# Nanobody replacements against a Caulobacteraceae DUF6869 protein

Target, a DUF6869 domain-containing protein (possibly a single domain of it): MQTHHAHSNEEISRSWIAHYVRMGRPSSAAEIKAHDDDPDWWAVRTLMELDRQDPARALDITFLIAKGSDDAWVVENLGAGPLEDLIDGDPTLLDAIALETASNPRLKEALQSVWQGEMSDDTWARLRRIAGS

Starting nanobody: QVQLQESGGGLVQAGGSLRLSCAASGISLSYRSIAWYRQTPGKQRERIAIIKDNGRIRYVDSVKGRFTISRDDAKNTMYLQMNSLIPEDTAVYYCNLEAFAVPGSLDFWGRGTQVTVSS

A model of the two together, with the target as the first chain:
């Protein structure tokens, strides 16, 4: 298994953004192989692995992603992907998220793309308050 | 072309076991959310087990402890091991793959396989 200390948080965040900007919203299944073969796909895999292995670092990277892009597809995937997974895994991360939204408005926007999924109603209500809905 | 193909369904007596398989082609299961759903006539399709793209596994209460979702990335195949079957488990079982994290952006479904549990 690849170690994650080989890349900085900034490198991961830049490549994660580049991946979604380059690929865009999919229009057909034909685009899936290009998506998986994309030279920045490694950053998406890395953030998914960090969600399990080092959630605090994964969260910091989500903050960098939100600061680094206003692309709608990037923001939507940030919310529906790593933010949703992190909050579902440890709802106490909402403490750090709430604090960060004061200086990171795109993070607040990304929270609007989070789905309740398996989150408790209490966690969901707290998330909705932070997102300003 | 992406295809999902279920197999392993059939008739089994209560208390028995079945293992469902779902082979994927045209898309890798790795780093994607994969799930099993089931549907009885006249009811909505219900997700009963999921492996999230981050590897987290969840089950609905009615199957927890009896069913196990798994995958074999080398075979690009997901599985549902079903133990201690009861007549209420009778349903068509579907595999599902979410290509992307954003719901509804691109999903794939198998055709379904019938599981019938006799009392």
């Amino acid at each position: 298994m690849q170690t994650h200390h080989a890349h900085s948080n900034e490198e991961i965040s830049r490549s994660w953004i580049a991946h979604y900007v380059r690929m865009g919203r999919p229009s057909s299944a034909a685009e899936i192989k290009a998506h998986d073969d994309d030279p920045d796909w490694w950053a998406v895999r890395t953030l998914m692995e960090l969600d399990r292995q080092d959630p605090a670092r994964a969260l910091d990277i989500t903050f960098l992603i939100a600061k680094g892009s206003d692309d709608a597809w990037v923001v939507e995937n940030l919310g529906a992907g790593p933010l949703e997974d992190l909050i579902d895994g440890d709802p106490t991360l909402l403490d750090a998220i709430a604090l960060e939204t004061a200086s990171n408005p795109r993070l607040k926007e990304a929270l609007q793309s989070v789905w309740q999924g398996e989150m408790s109603d209490d966690t969901w209500a707290r998330l909705r308050r932070i997102a300003g809905s | 072309q992406v295809q999902l193909q279920e197999s392993g369904g059939g008739l089994v007596q209560a208390g028995g076991s079945l293992r469902l398989s779902c082979a994927a082609s045209g898309i890798s299961l790795s780093y994607r959310s994969i799930a099993w759903y089931r549907q009885t006539p006249g009811k909505q399709r219900e997700r009963i087990a999921i492996i999230k793209d981050n590897g987290r596994i969840r089950y609905v209460d009615s199957v927890k402890g009896r069913f196990t979702i798994s995958r074999d990335d080398a075979k690009n195949t997901m599985y549902l091991q079903m133990n201690s079957l009861i007549p209420e488990d009778t349903a068509v079982y579907y595999c599902n793959l979410e290509a992307f994290a954003v719901p509804g952006s691109l999903d794939f479904w198998g055709r379904g396989t019938q599981v019938t549990v006799s009392s």

The site is largely helical and mixes two kinds of surface. Target D51, E84, D85 and D88 form an acidic patch that the nanobody's CDR2 faces, while P26, I32, W73 and W115 offer nonpolar surface to CDR3. CDR1 reaches target I32, D36 and R45.

All structures and outcomes here come from calculation, and none has been measured. Numbering runs sequentially along each chain, not by an antibody scheme. Replacements are always in the nanobody, and each candidate is built on and compared with the current lead, initially the starting design.

## N54E/R56L

In CDR2, N54 hydrogen-bonds to target D51 and lies against D85, while R56 forms a salt bridge with D88 and touches G89.

Predicted binding is weaker. E54 moves to target R52, making a backbone hydrogen bond, and L56 only grazes D88. Adding a negative charge and removing a positive one probably suits this acidic patch poorly.

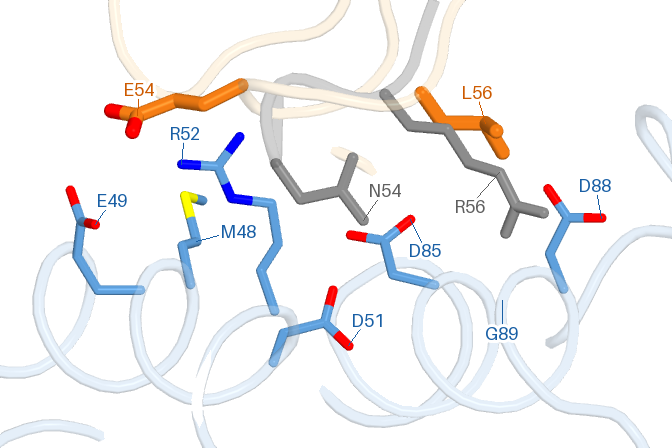
N54E/R56L near target D51, R52, D85 and D88, with old side chains gray, new ones orange and target residues blue. In every panel, a dashed line is a polar contact in that particular model; only those that persist from model to model count as bonds in the text.

## N54Q/Y59R

This candidate lengthens the amide at 54, beside target D51 and D85, and replaces CDR2's Y59, which has no lasting contact.

The calculation favors it, and it becomes the current lead. Q54 stays against D51 and D85 but loses the hydrogen bond, and R59 finds no consistent partner. The contacts do not explain the gain, though extra positive charge near an acidic surface may help.

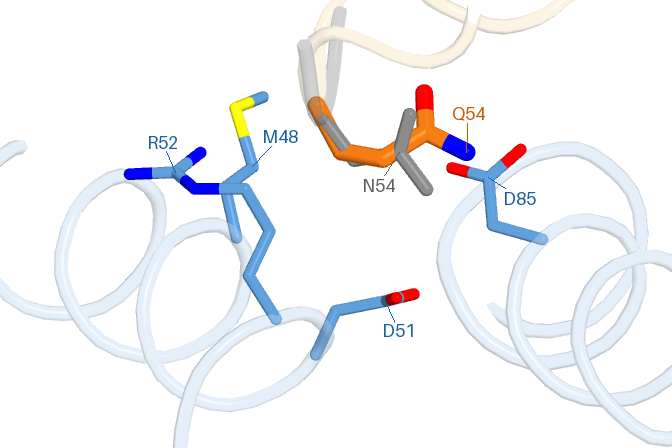
N54Q with target M48, D51, R52 and D85.

## R32K/Q54N/R58K

CDR1's R32 pairs with target D36. In CDR2, Q54 rests against target D51 and D85, and R58 now touches only E118.

Predicted binding is stronger, so all three replacements carry forward. The nanobody shifts, and K58 forms salt bridges with target E84 and D88, lies against W115 and hydrogen-bonds to its backbone. K32 keeps the D36 bridge and adds target I32. The restored N54 touches M48 and hydrogen-bonds to R52 and D85. Lysine's compact charged tip may fit well between the acids at position 58, but its share of the gain is not isolated.

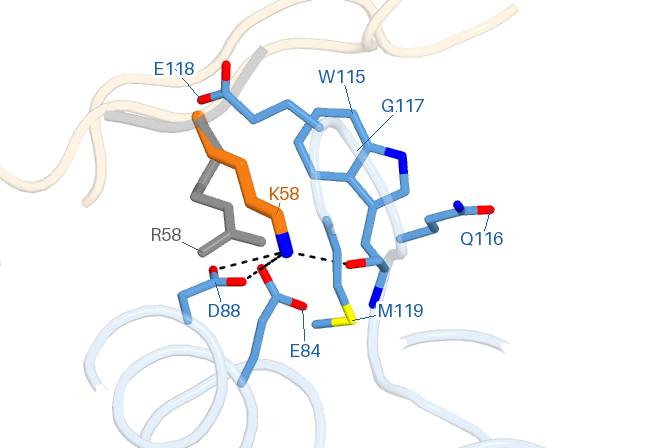
R58K with target E84, D88, W115 and E118, the old binder laid onto the new pose.

## Y31F/V102G

CDR1's Y31 leans on target R45, and CDR3's V102 sits against W73, E76 and N77.

The pair is predicted to be advantageous and joins the current lead. F31 contacts target W41 as well as R45 and makes a backbone hydrogen bond to H35. G102 merely brushes N77 and A80, while nanobody I50 gains contact with W115. Dropping the hydroxyl may let the ring settle beside W41, and glycine may let CDR3 lie closer.

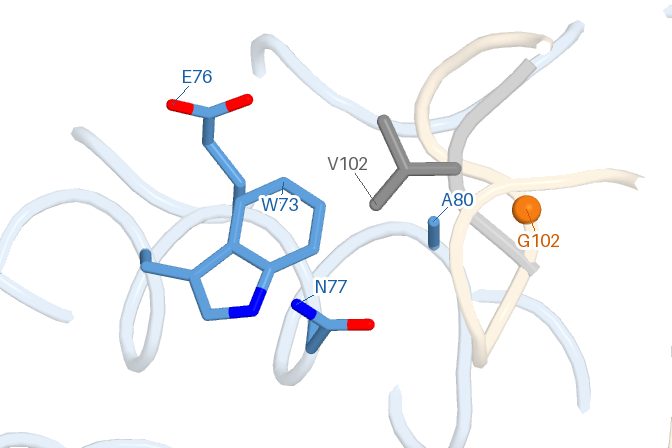
V102G with target W73, E76, N77 and A80.

## I50S/R59K

Both positions are in CDR2. I50 rests on target W115, and R59 by now holds E118 through a salt bridge and a backbone hydrogen bond.

Predicted binding is much weaker. S50 has no stable contact, K59 hardly reaches E118, and nanobody F31 loses target H35 and W41. Serine is probably too small and polar to cover the tryptophan, and lysine may not reproduce arginine's reach.

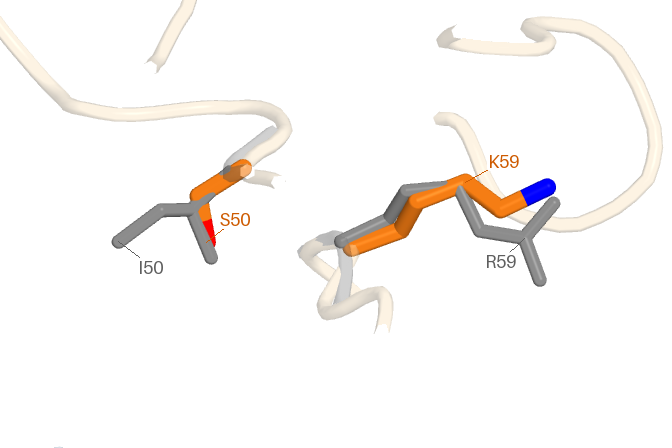
R59K/I50S, the old binder laid onto the new pose, with no target residue close enough to draw.

## I57F/F100Y

CDR2's I57 only skims target E118. CDR3's F100 is nestled among target Y20, M23, P26, I32, H35 and W73.

The calculation strongly disfavors this candidate. F57 remains peripheral, and Y100 retains only P26 and W73. The likeliest reading is that this largely nonpolar pocket fits phenylalanine closely and accommodates a hydroxyl poorly.

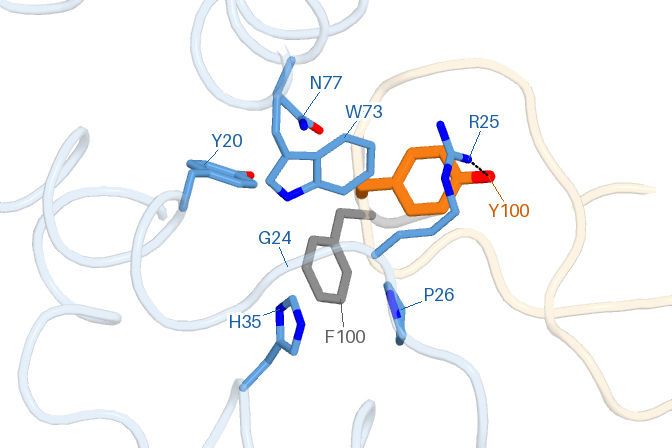
F100Y with target Y20, P26, H35 and W73.

## K32D/A101L

Nanobody K32 lies along target I32, K33 and H35. In CDR3, A101 touches target N77 and makes a backbone hydrogen bond to it.

These replacements are predicted to be very damaging. D32 keeps just a faint contact with target I32, L101 trades N77 for W73, and nanobody F31 loses its partners. Aspartate lacks the long hydrocarbon stem that lysine and arginine share, and leucine may be too bulky to keep the backbone near N77.

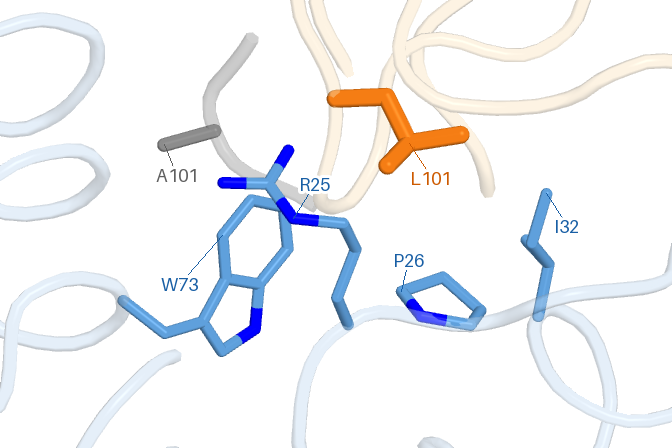
A101L with target R25, P26, I32 and W73, the old binder laid onto the new pose.

## G26D/N54W

CDR1's G26 makes a backbone hydrogen bond to target K33. N54 touches target M48 and hydrogen-bonds to D85.

Predicted binding is far weaker. D26 does form a salt bridge with K33, but W54 keeps M48 without the D85 bond, and nanobody F31 loses H35 and R45. The indole may be too large for a spot occupied by amides in every lead.

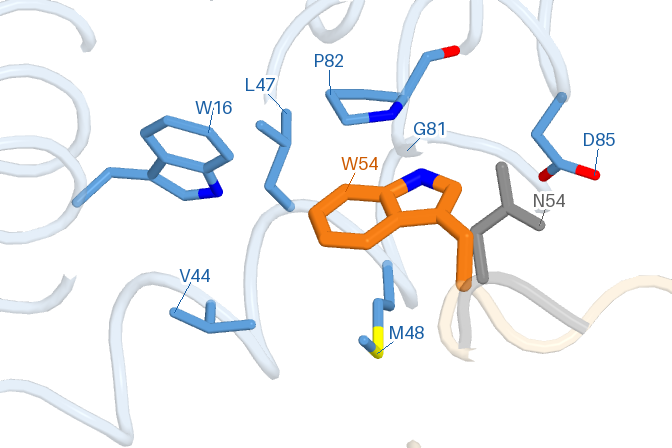
N54W with target L47, M48, P82 and D85, the old binder laid onto the new pose.

## R56E/R59K/E98L

R56 now bridges to target D51 and touches D85, though it sits near the like-charged R52. R59 holds target E118, and CDR3's E98 has only a glancing contact with target I32.

This combination is heavily disfavored by the calculation. The pose changes, E56 ends up near target D88, and neither K59 nor L98 keeps a partner. Nanobody G26 and I27 also leave target K33. Charge repulsion at 56 and the loss of both salt bridges are plausible causes.

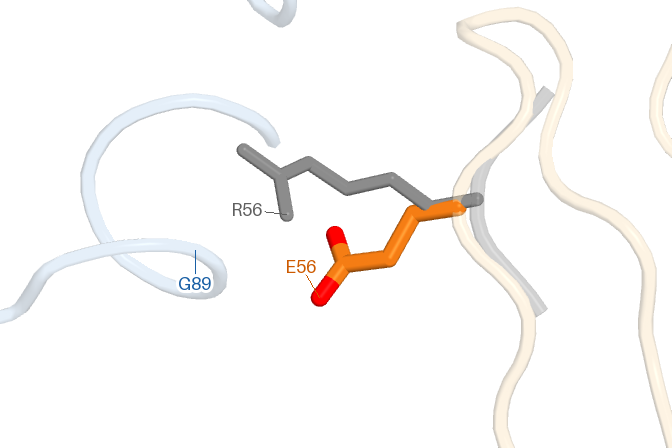
R56E with target G89, the old binder laid onto the new pose.

## G26Y/F100N

Here the replacements fall on G26, bonded to target K33, and F100, in the pocket lined by Y20, P26 and W73.

The result is weaker predicted binding. Y26 makes no persistent contact, and N100 leaves the pocket, only brushing target N77 and A80. A small polar amide is probably a poor substitute for the buried ring.

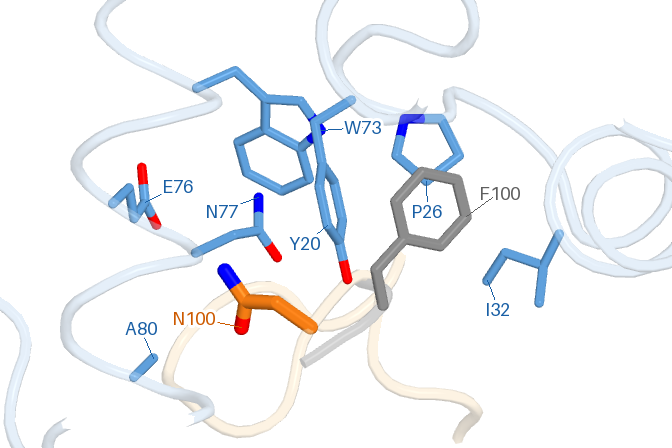
F100N with target Y20, P26, W73, N77 and A80.

## F100L/G102H

Both replacements are in CDR3, where F100 fills its pocket and G102 passes lightly over target N77 and A80.

The calculation disfavors the pair. H102 hydrogen-bonds to target R25 and E76 and touches W73, but L100 is out of the pocket, grazing A80 and G81. The new bonds apparently do not compensate. Together with Y100 and N100, this suggests that the pocket needs phenylalanine's shape as well as its nonpolar character.

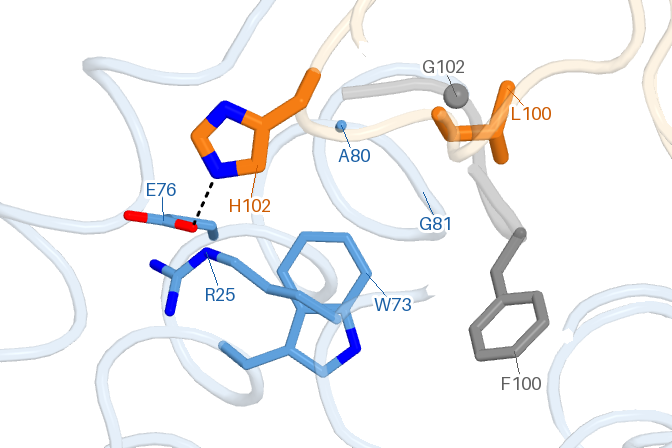
F100L/G102H with target R25, W73, E76 and A80, the old binder laid onto the new pose.

## R56W/K58Y/L106E

R56 pairs with target D51. K58 bridges E84 and D88 and bonds to the backbone of W115 and Q116. CDR3's L106 covers target P26, A29 and I32.

Predicted binding is much weaker. In a shifted pose, W56 lies against target R52, Y58 touches E118 and E106 is disengaged. Aromatic rings cannot replace the salt bridges, and glutamate likely suits the nonpolar patch poorly.

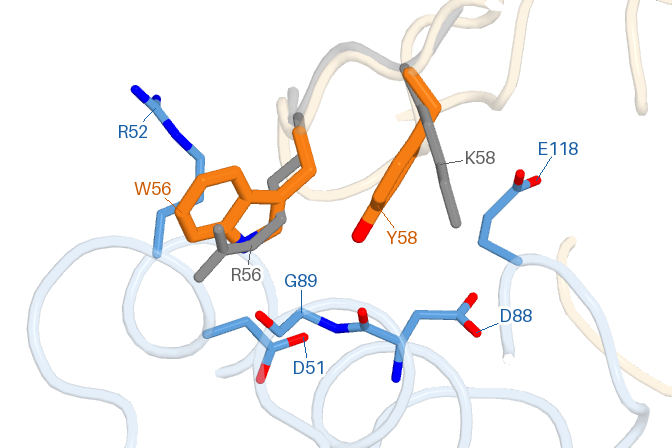
K58Y/R56W with target D51, R52, D88 and E118, the old binder laid onto the new pose.

## F31Y/L106F

F31 engages target H35, W41 and R45, and L106 spans P26, A29 and I32.

The candidate is predicted to be highly damaging. Y31 has no lasting contact, F106 keeps P26 and I32 but not A29, and nanobody K32 loses target K33 and H35. Either the hydroxyl or the larger ring at 106 could be unseating CDR1.

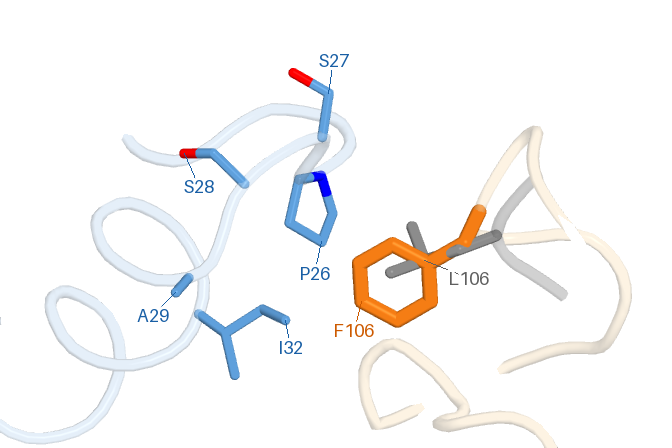
L106F with target P26, S28, A29 and I32.

## F31Y/R56M

Tyrosine again replaces F31 beside target W41 and R45, this time with methionine replacing R56, the partner of D51.

Predicted binding is weaker. Y31 hydrogen-bonds to R45 but gives up H35 and W41, while M56 touches D85 without a salt bridge. The hydroxyl may draw the ring away from W41, and methionine offers length without charge.

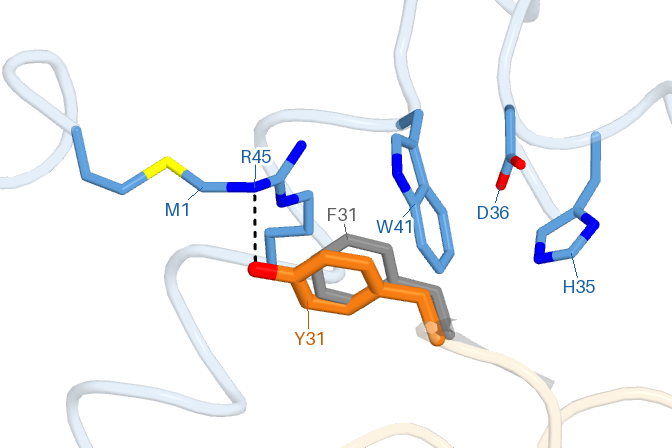
F31Y with target H35, D36, W41 and R45.

## R56N/R59L/E98I

This candidate neutralizes R56 and R59, paired with target D51 and E118, along with E98 at the edge of target I32.

The calculation comes out strongly against it. N56 scarcely meets target R52, L59 and I98 have no stable partners, and the nanobody moves much as it does with R56E/R59K/E98L. Since neutral residues accompany a similar shift, losing the arginines may matter even without added repulsion, although E98 changes in both candidates.

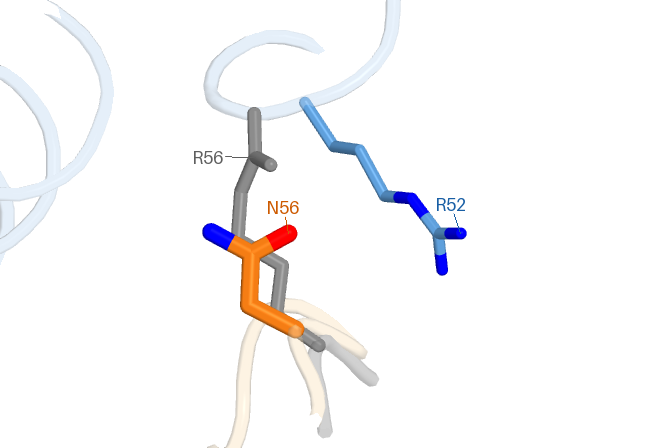
R56N with target R52, the old binder laid onto the new pose.

## F31Y/E98F/F108V

F31 sits by target H35, W41 and R45. In CDR3, E98 skims target I32 and F108 rests on A29.

Predicted binding is far weaker. Y31 and V108 keep only faint contacts with R45 and A29 respectively, F98 finds no partner, and nanobody K32 loses target I32, K33 and H35. Valine may be too short at 108, and tyrosine once more fails to reach W41.

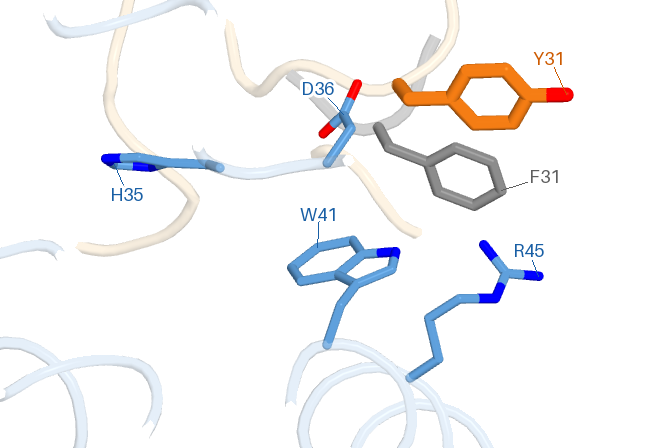
F31Y with target H35, D36, W41 and R45.

## The resulting design

The best design overall is the lead established by Y31F/V102G: QVQLQESGGGLVQAGGSLRLSCAASGISLSFKSIAWYRQTPGKQRERIAIIKDNGRIKRVDSVKGRFTISRDDAKNTMYLQMNSLIPEDTAVYYCNLEAFAGPGSLDFWGRGTQVTVSS

It differs from the start by Y31F/R32K/R58K/Y59R/V102G, with position 54 back at asparagine. Its predicted binding is much stronger than the starting design's, and its interface is modelled with confidence.

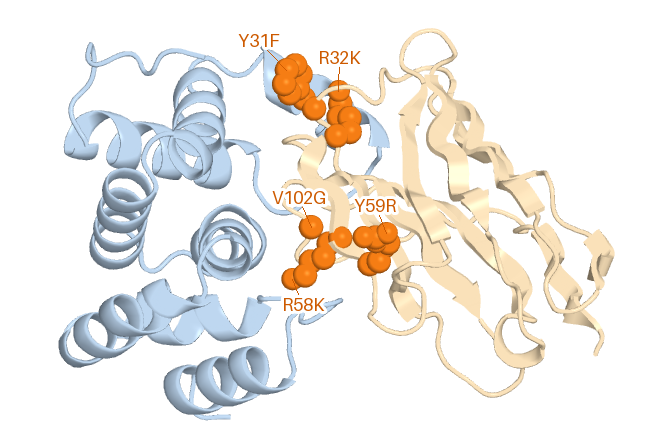
The whole final complex, with the target pale blue, the nanobody pale orange and side chains that differ from the start as orange spheres.

## What this target wants from a binder

The predictions favor a positively charged CDR2 against the target's acids. Nanobody K52 pairs with E84 and D85, K58 with E84 and D88, R56 with D51 and R59 with E118. A modest neutral amide suits position 54, and a nonpolar I50 covers target W115.

In CDR3, they favor phenylalanine at 100 in the pocket around target Y20, P26 and W73, followed by small residues at 101 and 102. L106 and F108 cover the nonpolar surface around target A29. In CDR1, they favor glycine at 26, phenylalanine at 31 beside target W41, and a long basic side chain at 32.

The calculation disfavors candidates that put acids at 32, 54, 56 or 106, remove the CDR2 arginines, add bulk at 54 or 101, or add a hydroxyl to F31 or F100. A new salt bridge or hydrogen bond is not enough when existing contacts are lost. Because every candidate combines replacements, these preferences at individual positions remain inferences.